The target is acetolactate synthase from Chryseobacterium.

Target sequence: MKTEHKEYTITAYTEDYFGLISRINAIFSRRRISIQTFHVGPSETETVKKFIIVIRETEESVQKITRQMEKQVDVLEVHYHKNPHFTAMEYAS

Starting antibody Fv, numbered sequentially along each chain: VH: EVQLVESGGGLVQPGGSLRLSCAASGFTISNYNMNWVRQAPGKGLEWVSYIPRGNGKQYYADSVKGRFTISRDNAKNSLYLQMNSLRAEDTAVYYCARQETDVYGGELIDNFQYWGQGTLVTVSS VL: DIVMTQSPLSLPVTPGEPASISCRSSQSLGDNDGDTFLDWYLQKPGQSPQLLIYLGSNRFSGVPDRFSGSGSGTDFTLKISRVEAEDVGVYYCMQSDDLYTFGQGTRLEIK

Predicted complex (target, then binder):
């Protein structure tokens, strides 16, 4: 029974995203994780950009991913939350 | 030519403090994540801490969390490790290492290719 | 925390013979078909560590082809097809899946 994948939104704040998009994407492809949504835009702070990334994984996987993102160059802050509308997607037969 | 030179090791009593330095040359330290890795005499390698190049979060091994502080001074092109409340188990050679984080063909490289020669810290009464 | 366990801890080898070093992680370091979050380092006597293998099986630049890495999940192997005198030192595996953890090391010596 495969019941532990949930949908999570990861938010990351960065200073300079030139070249950073490629590095962020590599964190997910390195683990063969499919990205549902990937958005990069401005934040409230002029020099800080905001990444919003949606994935479907276990919470343990999300925690590892966020730690990996935090050690990337120019990443200031990363946090995540479980999406409340997404009930467990059952992959069991 | 990339070089890393550690200094500031020595003999210190348990409960004491020591600050290690790592002077970088051949590259600008503020462009890289930097790390401390230690090796107790006759023992294996243990990762201690890293500091990101930007304003991101520093990380520490559980064994040193709350006692050690990693920092850098970009004007001096140098990395530091402030060690407080030292214990006998902190006795080790301390290396600084430059983190390589590149992307080749969509793969993230995350390893240590440049290391200093190390500086010995001995914690003994 | 991901614990890395190496075996053997001491490996005497006759020159020209193969050597094999095992590394086991307490958690999977990747899927069966994906890249492996495991590197191998060599620390020669009196020297700092040097990278040999990255992402499970990729030889770092300048590393001779007698070195090879394999494995997935929790079990990984470094092989040296023909040991040479310059291969003496301590070999470490390192996981990079969640921060960094080294194995305890395997001392390779010529007998």
């Amino acid at each position: 029974m495969k019941t532990e994948h949930k949908e999570y939104t990861i938010t990351a704040y960065t200073e300079d995203y030139f070249g950073l998009i490629s590095r962020i994407n590599a964190i997910f492809s390195r683990r063969r994780i499919s990205i549902q949504t990937f958005h990069v835009g401005p934040s409230e702070t002029e020099t800080v950009k905001k990444f919003i990334i949606v994935i479907r994984e276990t919470e343990e996987s999300v925690q590892k991913i966020t730690r990996q993102m935090e050690k990337q160059v120019d990443v200031l802050e990363v946090h995540y939350h479980k999406n409340p509308h997404f009930t467990a997607m059952e992959y069991a037969s | 030519e990339v070089q890393l030179v550690e200094s500031g090791g020595g003999l210190v009593q348990p409960g004491g403090s020591l600050r290690l330095s790592c002077a970088a040359s051949g590259f600008t330290i503020s462009n890289y994540n930097m790390n401390w890795v230690r090796q107790a005499p006759g023992k294996g390698l243990e990762w201690v801490s890293y500091i990101p190049r930007g304003n991101g979060k520093q990380y520490y091994a559980d064994s040193v969390k709350g006692r050690f502080t990693i920092s850098r001074d970009n004007a001096k092109n140098s990395l530091y490790l402030q060690m407080n409340s030292l214990r006998a188990e902190d006795t080790a050679v301390y290396y600084c290492a430059r983190q390589e984080t590149d992307v080749y063909g969509g793969e993230l490289i995350d390893n240590f290719q440049y290391w200093g020669q190390g500086t010995l810290v001995t914690v003994s009464s | 925390d991901i614990v890395m366990t190496q075996s053997p801890l001491s490996l005497p080898v006759t020159p020209g013979e193969p050597a094999s070093i095992s590394c086991r992680s307490s958690q999977s370091l990747g899927d069966n078909d994906g890249d492996t979050f495991l590197d191998w380092y060599l620390q020669k006597p009196g020297q700092s560590p040097q990278l040999l293998i990255y992402l499970g099986s990729n030889r770092f630049s300048g590393v001779p082809d007698r070195f090879s890495g394999s494995g997935s999940g929790t079990d990984f192997t470094l092989k040296i097809s023909r040991v040479e005198a310059e291969d003496v030192g301590v070999y470490y595996c390192m996981q990079s899946d969640d921060l960094y953890t080294f194995g305890q090391g395997t001392r390779l010596e010529i007998k």

All structures and binding changes described here are computational predictions rather than experimental observations.

## Candidate 1

Heavy-chain N55R, in CDR-H2, leaves computed binding about level. The asparagine only grazes target L76, whereas the arginine forms a backbone-to-backbone hydrogen bond with it, a contact that makes no use of the added charge. The starting design remains the running best.

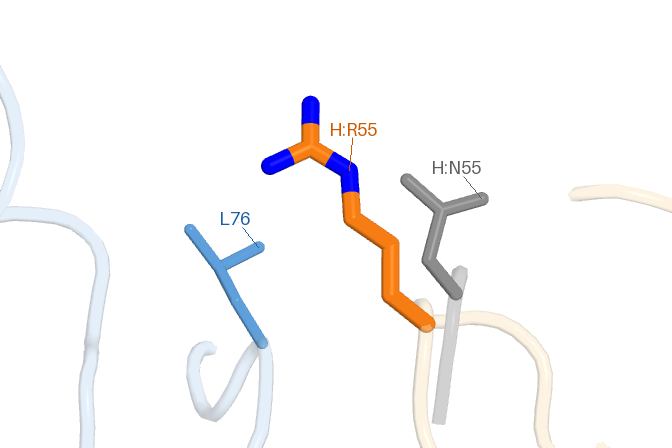
Heavy-chain N55R beside target L76, with the old side chain gray, the new one orange and the target blue. The close-ups each come from a single predicted structure, whose polar contacts are dashed; a bond that most other predictions lack is treated as absent in the text.

## Candidate 2

With heavy-chain N33Y in CDR-H1 and D110Y in CDR-H3, computed binding goes down. Both original residues hold target K71, the asparagine by a hydrogen bond to its backbone and the aspartate by a salt bridge. The mutant cannot be placed reliably, so its contacts are unknown. Losing this polar grip is a plausible cause, though neither mutation is isolated.

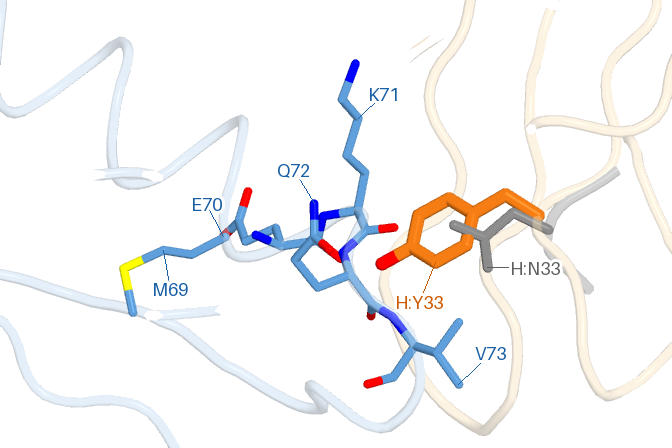
Heavy-chain N33Y, overlaid on the earlier pose, near target M69 through V73.

## Candidate 3

Light-chain D97Y and D98G, in CDR-L3, bring computed binding down. Before mutation, D97 forms salt bridges with target R31 and K64, and D98 with target R67. No dependable pose emerges for the mutant, but removing both carboxylates probably weakens the charge match to this basic helical surface.

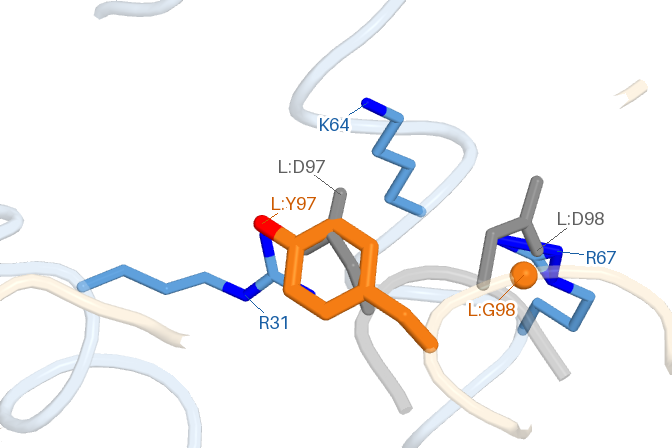
Light-chain D97Y and D98G with target R31, K64 and R67.

## Candidate 4

Computed binding holds steady with heavy-chain Y50E in CDR-H2 and light-chain F37M in CDR-L1. The glutamate keeps the tyrosine's contact with target K71 and adds a salt bridge. The methionine touches target R30 but loses the phenylalanine's contact with target R31. Elsewhere, heavy-chain D102 pairs with target R23. The cost of stripping water from charged groups may offset the new salt bridges, and the mutations are not kept.

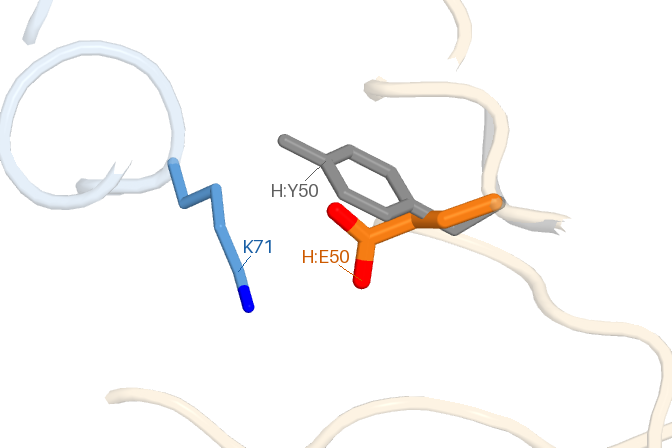
Heavy-chain Y50E beside target K71.

## Candidate 5

Heavy-chain D102R in CDR-H3 and light-chain F37Y make little difference to computed binding. Heavy-chain residue 102 only skims target R23, whichever charge it carries. The tyrosine retains contact with target R30 but not R31, while light-chain N32 comes to rest against target R32. The running best is unchanged.

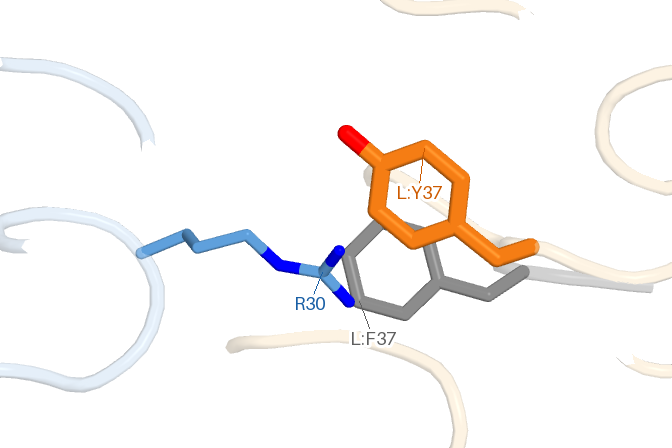
Light-chain F37Y beside target R30.

## Candidate 6

Light-chain F37L alone sends computed binding sharply up and gives a new running best. Leucine keeps target R30 and loses R31, just as methionine and tyrosine do, so its own contacts do not explain the gain. In CDR-H3, however, the backbones of heavy-chain V103 and G105 now hydrogen-bond to target R23, and heavy-chain L108 meets target A26. The compact, branched leucine may let that loop settle more favorably.

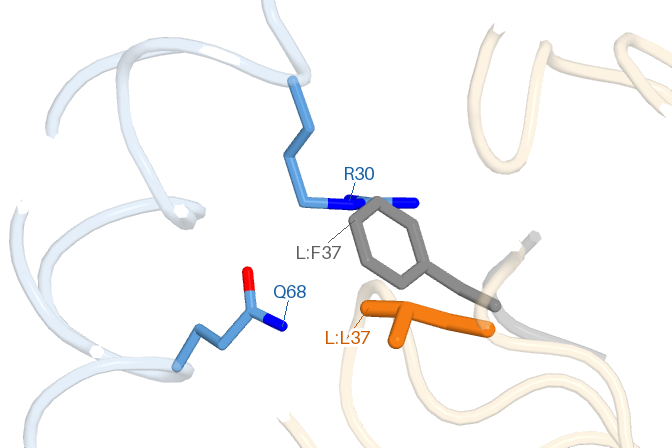
Light-chain F37L with target R30 and Q68.

## Candidate 7

With light-chain G30E in CDR-L1 and L99W in CDR-L3, computed binding goes down steeply. Light-chain residue 30 hardly reaches target R30 in either form. The leucine lies against target R67 and bonds through its backbone to target K71, whereas the tryptophan simply rests on K71. The pose shifts, and despite some new contacts, heavy-chain R53 loses its salt bridge to target E15 and its hold on target V73. The bulky indole may be displacing the antibody.

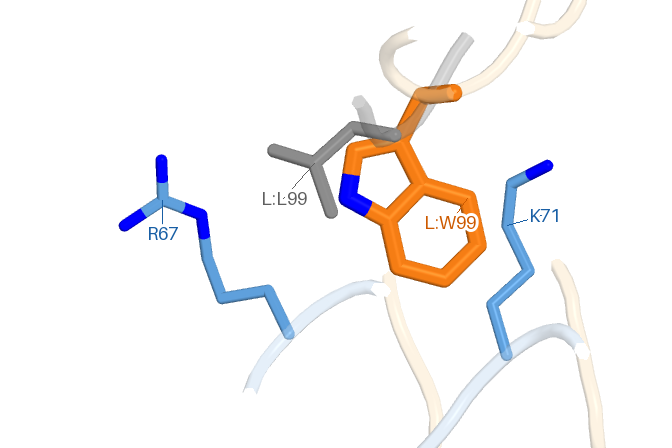
Light-chain L99W with target R67 and K71.

## Candidate 8

Computed binding goes up with heavy-chain G54Y and N55S in CDR-H2. Where glycine only brushes target L76, tyrosine lies against L76 and E15 and hydrogen-bonds to the latter. Serine trades the asparagine's backbone bond to target L76, present in the running best, for a hydrogen bond to target E70. The ring plausibly covers unused surface while the small hydroxyl suits the carboxylate. Both mutations are carried forward, with their separate contributions unresolved.

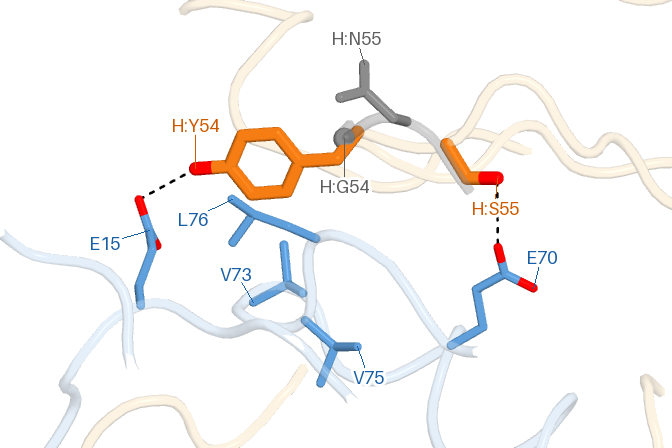
Heavy-chain G54Y and N55S with target E15, E70, V73, V75 and L76.

## Candidate 9

Heavy-chain S55T leaves computed binding essentially unchanged and is not retained. Threonine stays against target E70 but lacks the serine's hydrogen bond, which suggests that this bond is not essential.

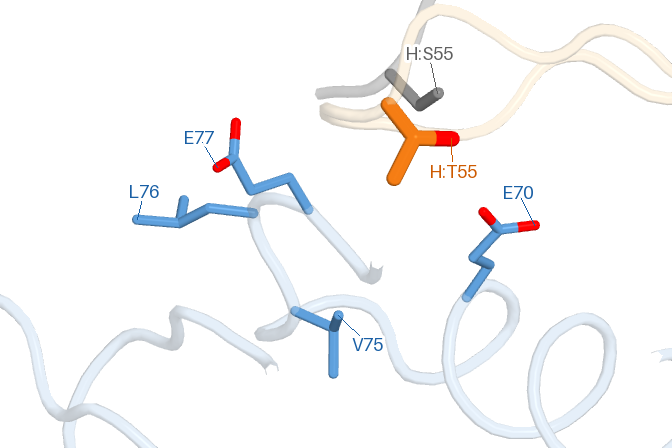
Heavy-chain S55T with target E70, V75, L76 and E77.

## Candidate 10

Heavy-chain P52L in CDR-H2, with G106N and E107F in CDR-H3, moves computed binding up. The original residues scarcely reach the target. Now leucine meets target E70, asparagine meets target S22 and phenylalanine lies against target R30. Packing also grows around target R23 and K71, although heavy-chain N33 loses its bond to K71, and heavy-chain R53 and Y54 lose their polar links to target E15. Broader packing and less negative charge in CDR-H3 come together here, so no single cause can be assigned. All three mutations enter the running best.

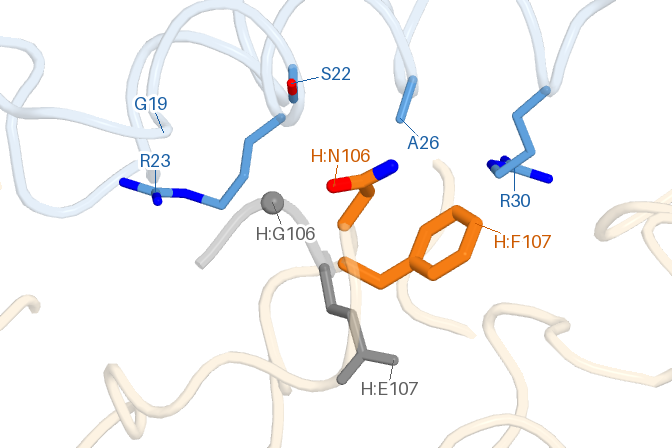
Heavy-chain G106N and E107F with target G19, S22, R23, A26 and R30.

## Candidate 11

Heavy-chain Y50V and L108K, together with light-chain L99I, drive computed binding far down. The short valine loses the tyrosine's contact with target K71. The lysine leaves the leucine's place against target K71 and Q72 for target R30, bringing positive charge to a basic patch. Isoleucine engages target R67 and K71 more closely, and new hydrogen bonds reach the K71 backbone, but CDR-H3 loses packing at target S22. Thinner heavy-chain packing around target K71 is a likely contributor to the drop.

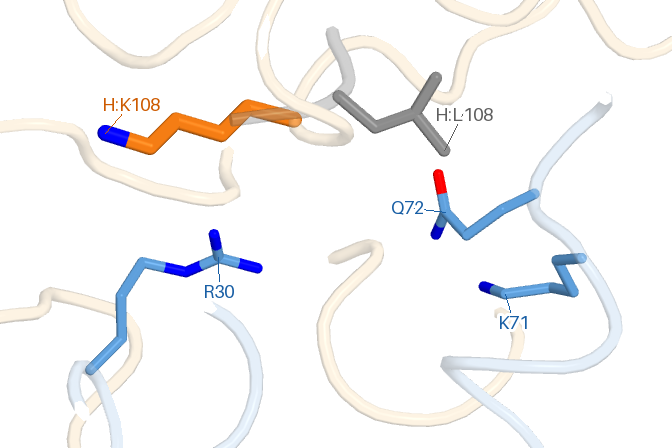
Heavy-chain L108K with target R30, K71 and Q72.

## Candidate 12

Computed binding stays about the same with heavy-chain T101V and N106L in CDR-H3 and light-chain D31R in CDR-L1. Valine loosens the threonine's contact with target V73, while leucine keeps target S22 and adds A26. The arginine replaces a salt bridge to target R32 with contact between like charges. Gains and losses may cancel, or that bridge may matter little. None of the mutations is kept.

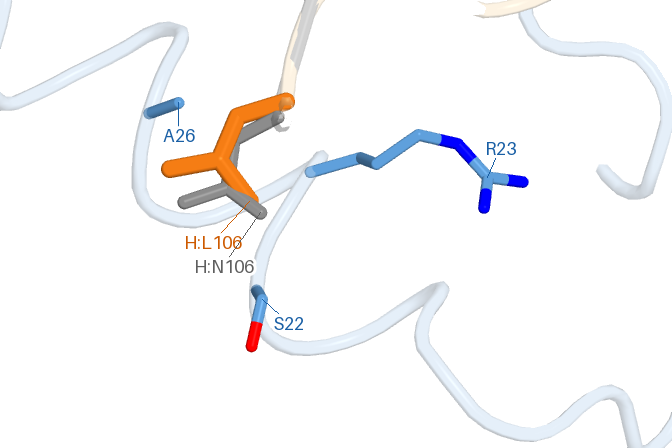
Heavy-chain N106L with target S22, R23 and A26.

## Candidate 13

Heavy-chain L52T, V103P and N106R take computed binding down. Threonine nearly loses touch with target E70, proline contacts target V73 in place of R23, and arginine gives up target S22 for a glancing approach to R23. Heavy-chain L108 also moves from target K71 to A26 and I27. The lost packing appears to outweigh the new contacts, perhaps because proline reshapes CDR-H3.

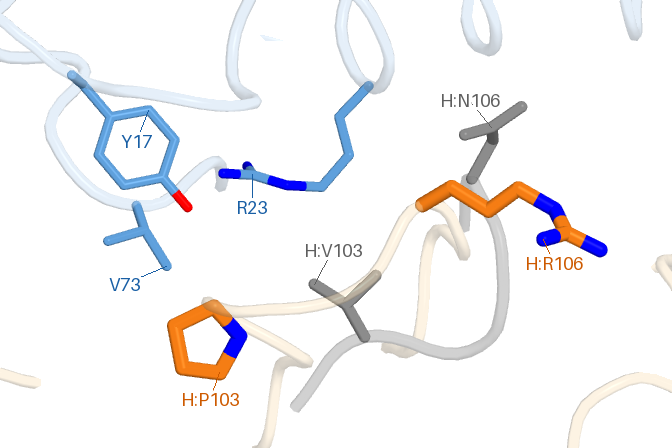
Heavy-chain V103P and N106R with target Y17, R23 and V73.

## Candidate 14

Light-chain L99K has no appreciable effect on computed binding. In the running best, the leucine only skirts target R67 and K71, whereas lysine lies against R67 despite their like charges. Heavy-chain N106 gains a hydrogen bond to target S22, and light-chain L37 loses target R30. These changes seem to balance, and leucine stays.

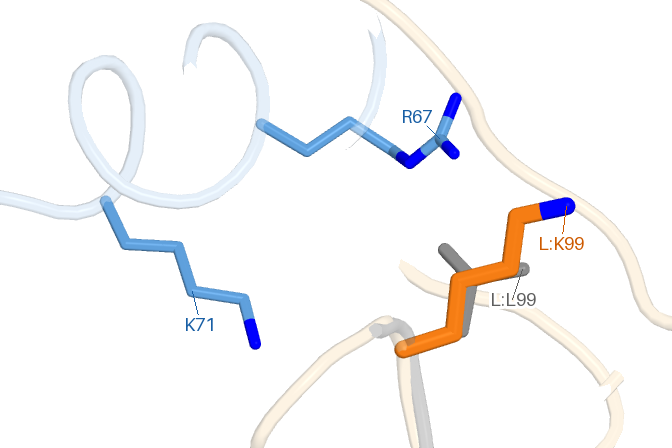
Light-chain L99K with target R67 and K71.

## Candidate 15

With heavy-chain L52N and the light-chain CDR-L3 mutations S96H and D98T, computed binding goes down markedly. Asparagine swaps packing against target E70 for a hydrogen bond to its backbone, and the backbone bond from light-chain residue 96 moves from target Q68 to K71. Threonine loses the aspartate's salt bridge to target R67 and most of its contact with target K64. CDR-H3 contacts also rearrange. The missing carboxylate is a plausible cause, consistent with candidate 3, although neither candidate isolates it.

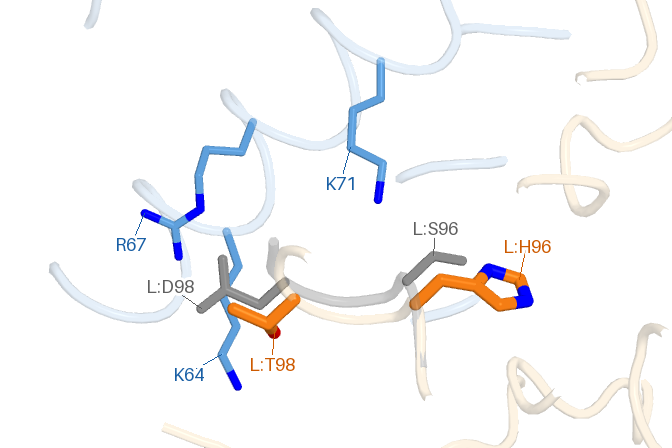
Light-chain D98T and S96H with target K64, R67 and K71.

## Final design

Candidate 10 is the overall best, with computed binding far above that of the starting design. It carries light-chain F37L and heavy-chain P52L, G54Y, N55S, G106N and E107F, and its interface is predicted with confidence.

Final sequence: VH: EVQLVESGGGLVQPGGSLRLSCAASGFTISNYNMNWVRQAPGKGLEWVSYILRYSGKQYYADSVKGRFTISRDNAKNSLYLQMNSLRAEDTAVYYCARQETDVYGNFLIDNFQYWGQGTLVTVSS VL: DIVMTQSPLSLPVTPGEPASISCRSSQSLGDNDGDTLLDWYLQKPGQSPQLLIYLGSNRFSGVPDRFSGSGSGTDFTLKISRVEAEDVGVYYCMQSDDLYTFGQGTRLEIK

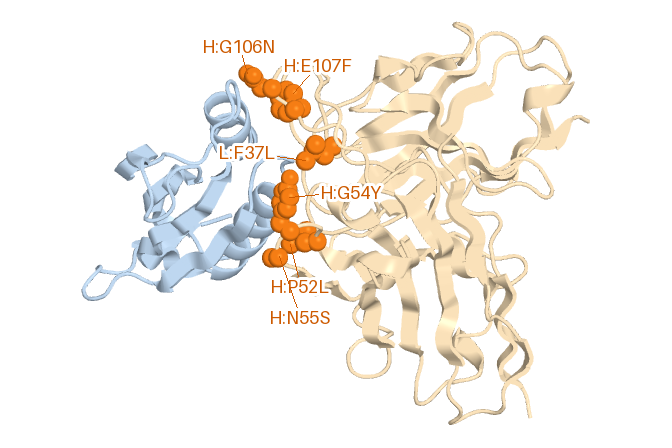
The final complex, with the target pale blue, the binder pale orange and side chains that differ from the start as orange spheres.

## What the predictions favor

The predictions favor enclosing target K71, with heavy-chain Y50 and L108 supplying hydrophobic contact, heavy-chain D110 a countercharge and light-chain Y100 a hydrogen bond. They also favor acidic light-chain residues 97 and 98 opposite target R30, R31, K64 and R67. Leucine at light-chain 37, against target R30, is the only improvement traced to a single mutation.

Further predicted gains accompany side chains that reach nearby surface. In the heavy chain these are leucine at 52 against target E70, aromatic rings at 54 and 107 against target L76 and R30, and a neutral residue at 106 against target S22. Heavy-chain 55 tolerates some variety, and extra salt bridges bring no evident advantage.

The predictions disfavor combinations that strip contacts from target K71, remove the CDR-L3 carboxylates, put tryptophan at light-chain 99, or disturb CDR-H3 packing with proline at heavy-chain 103 or basic residues at heavy-chain 106 and 108.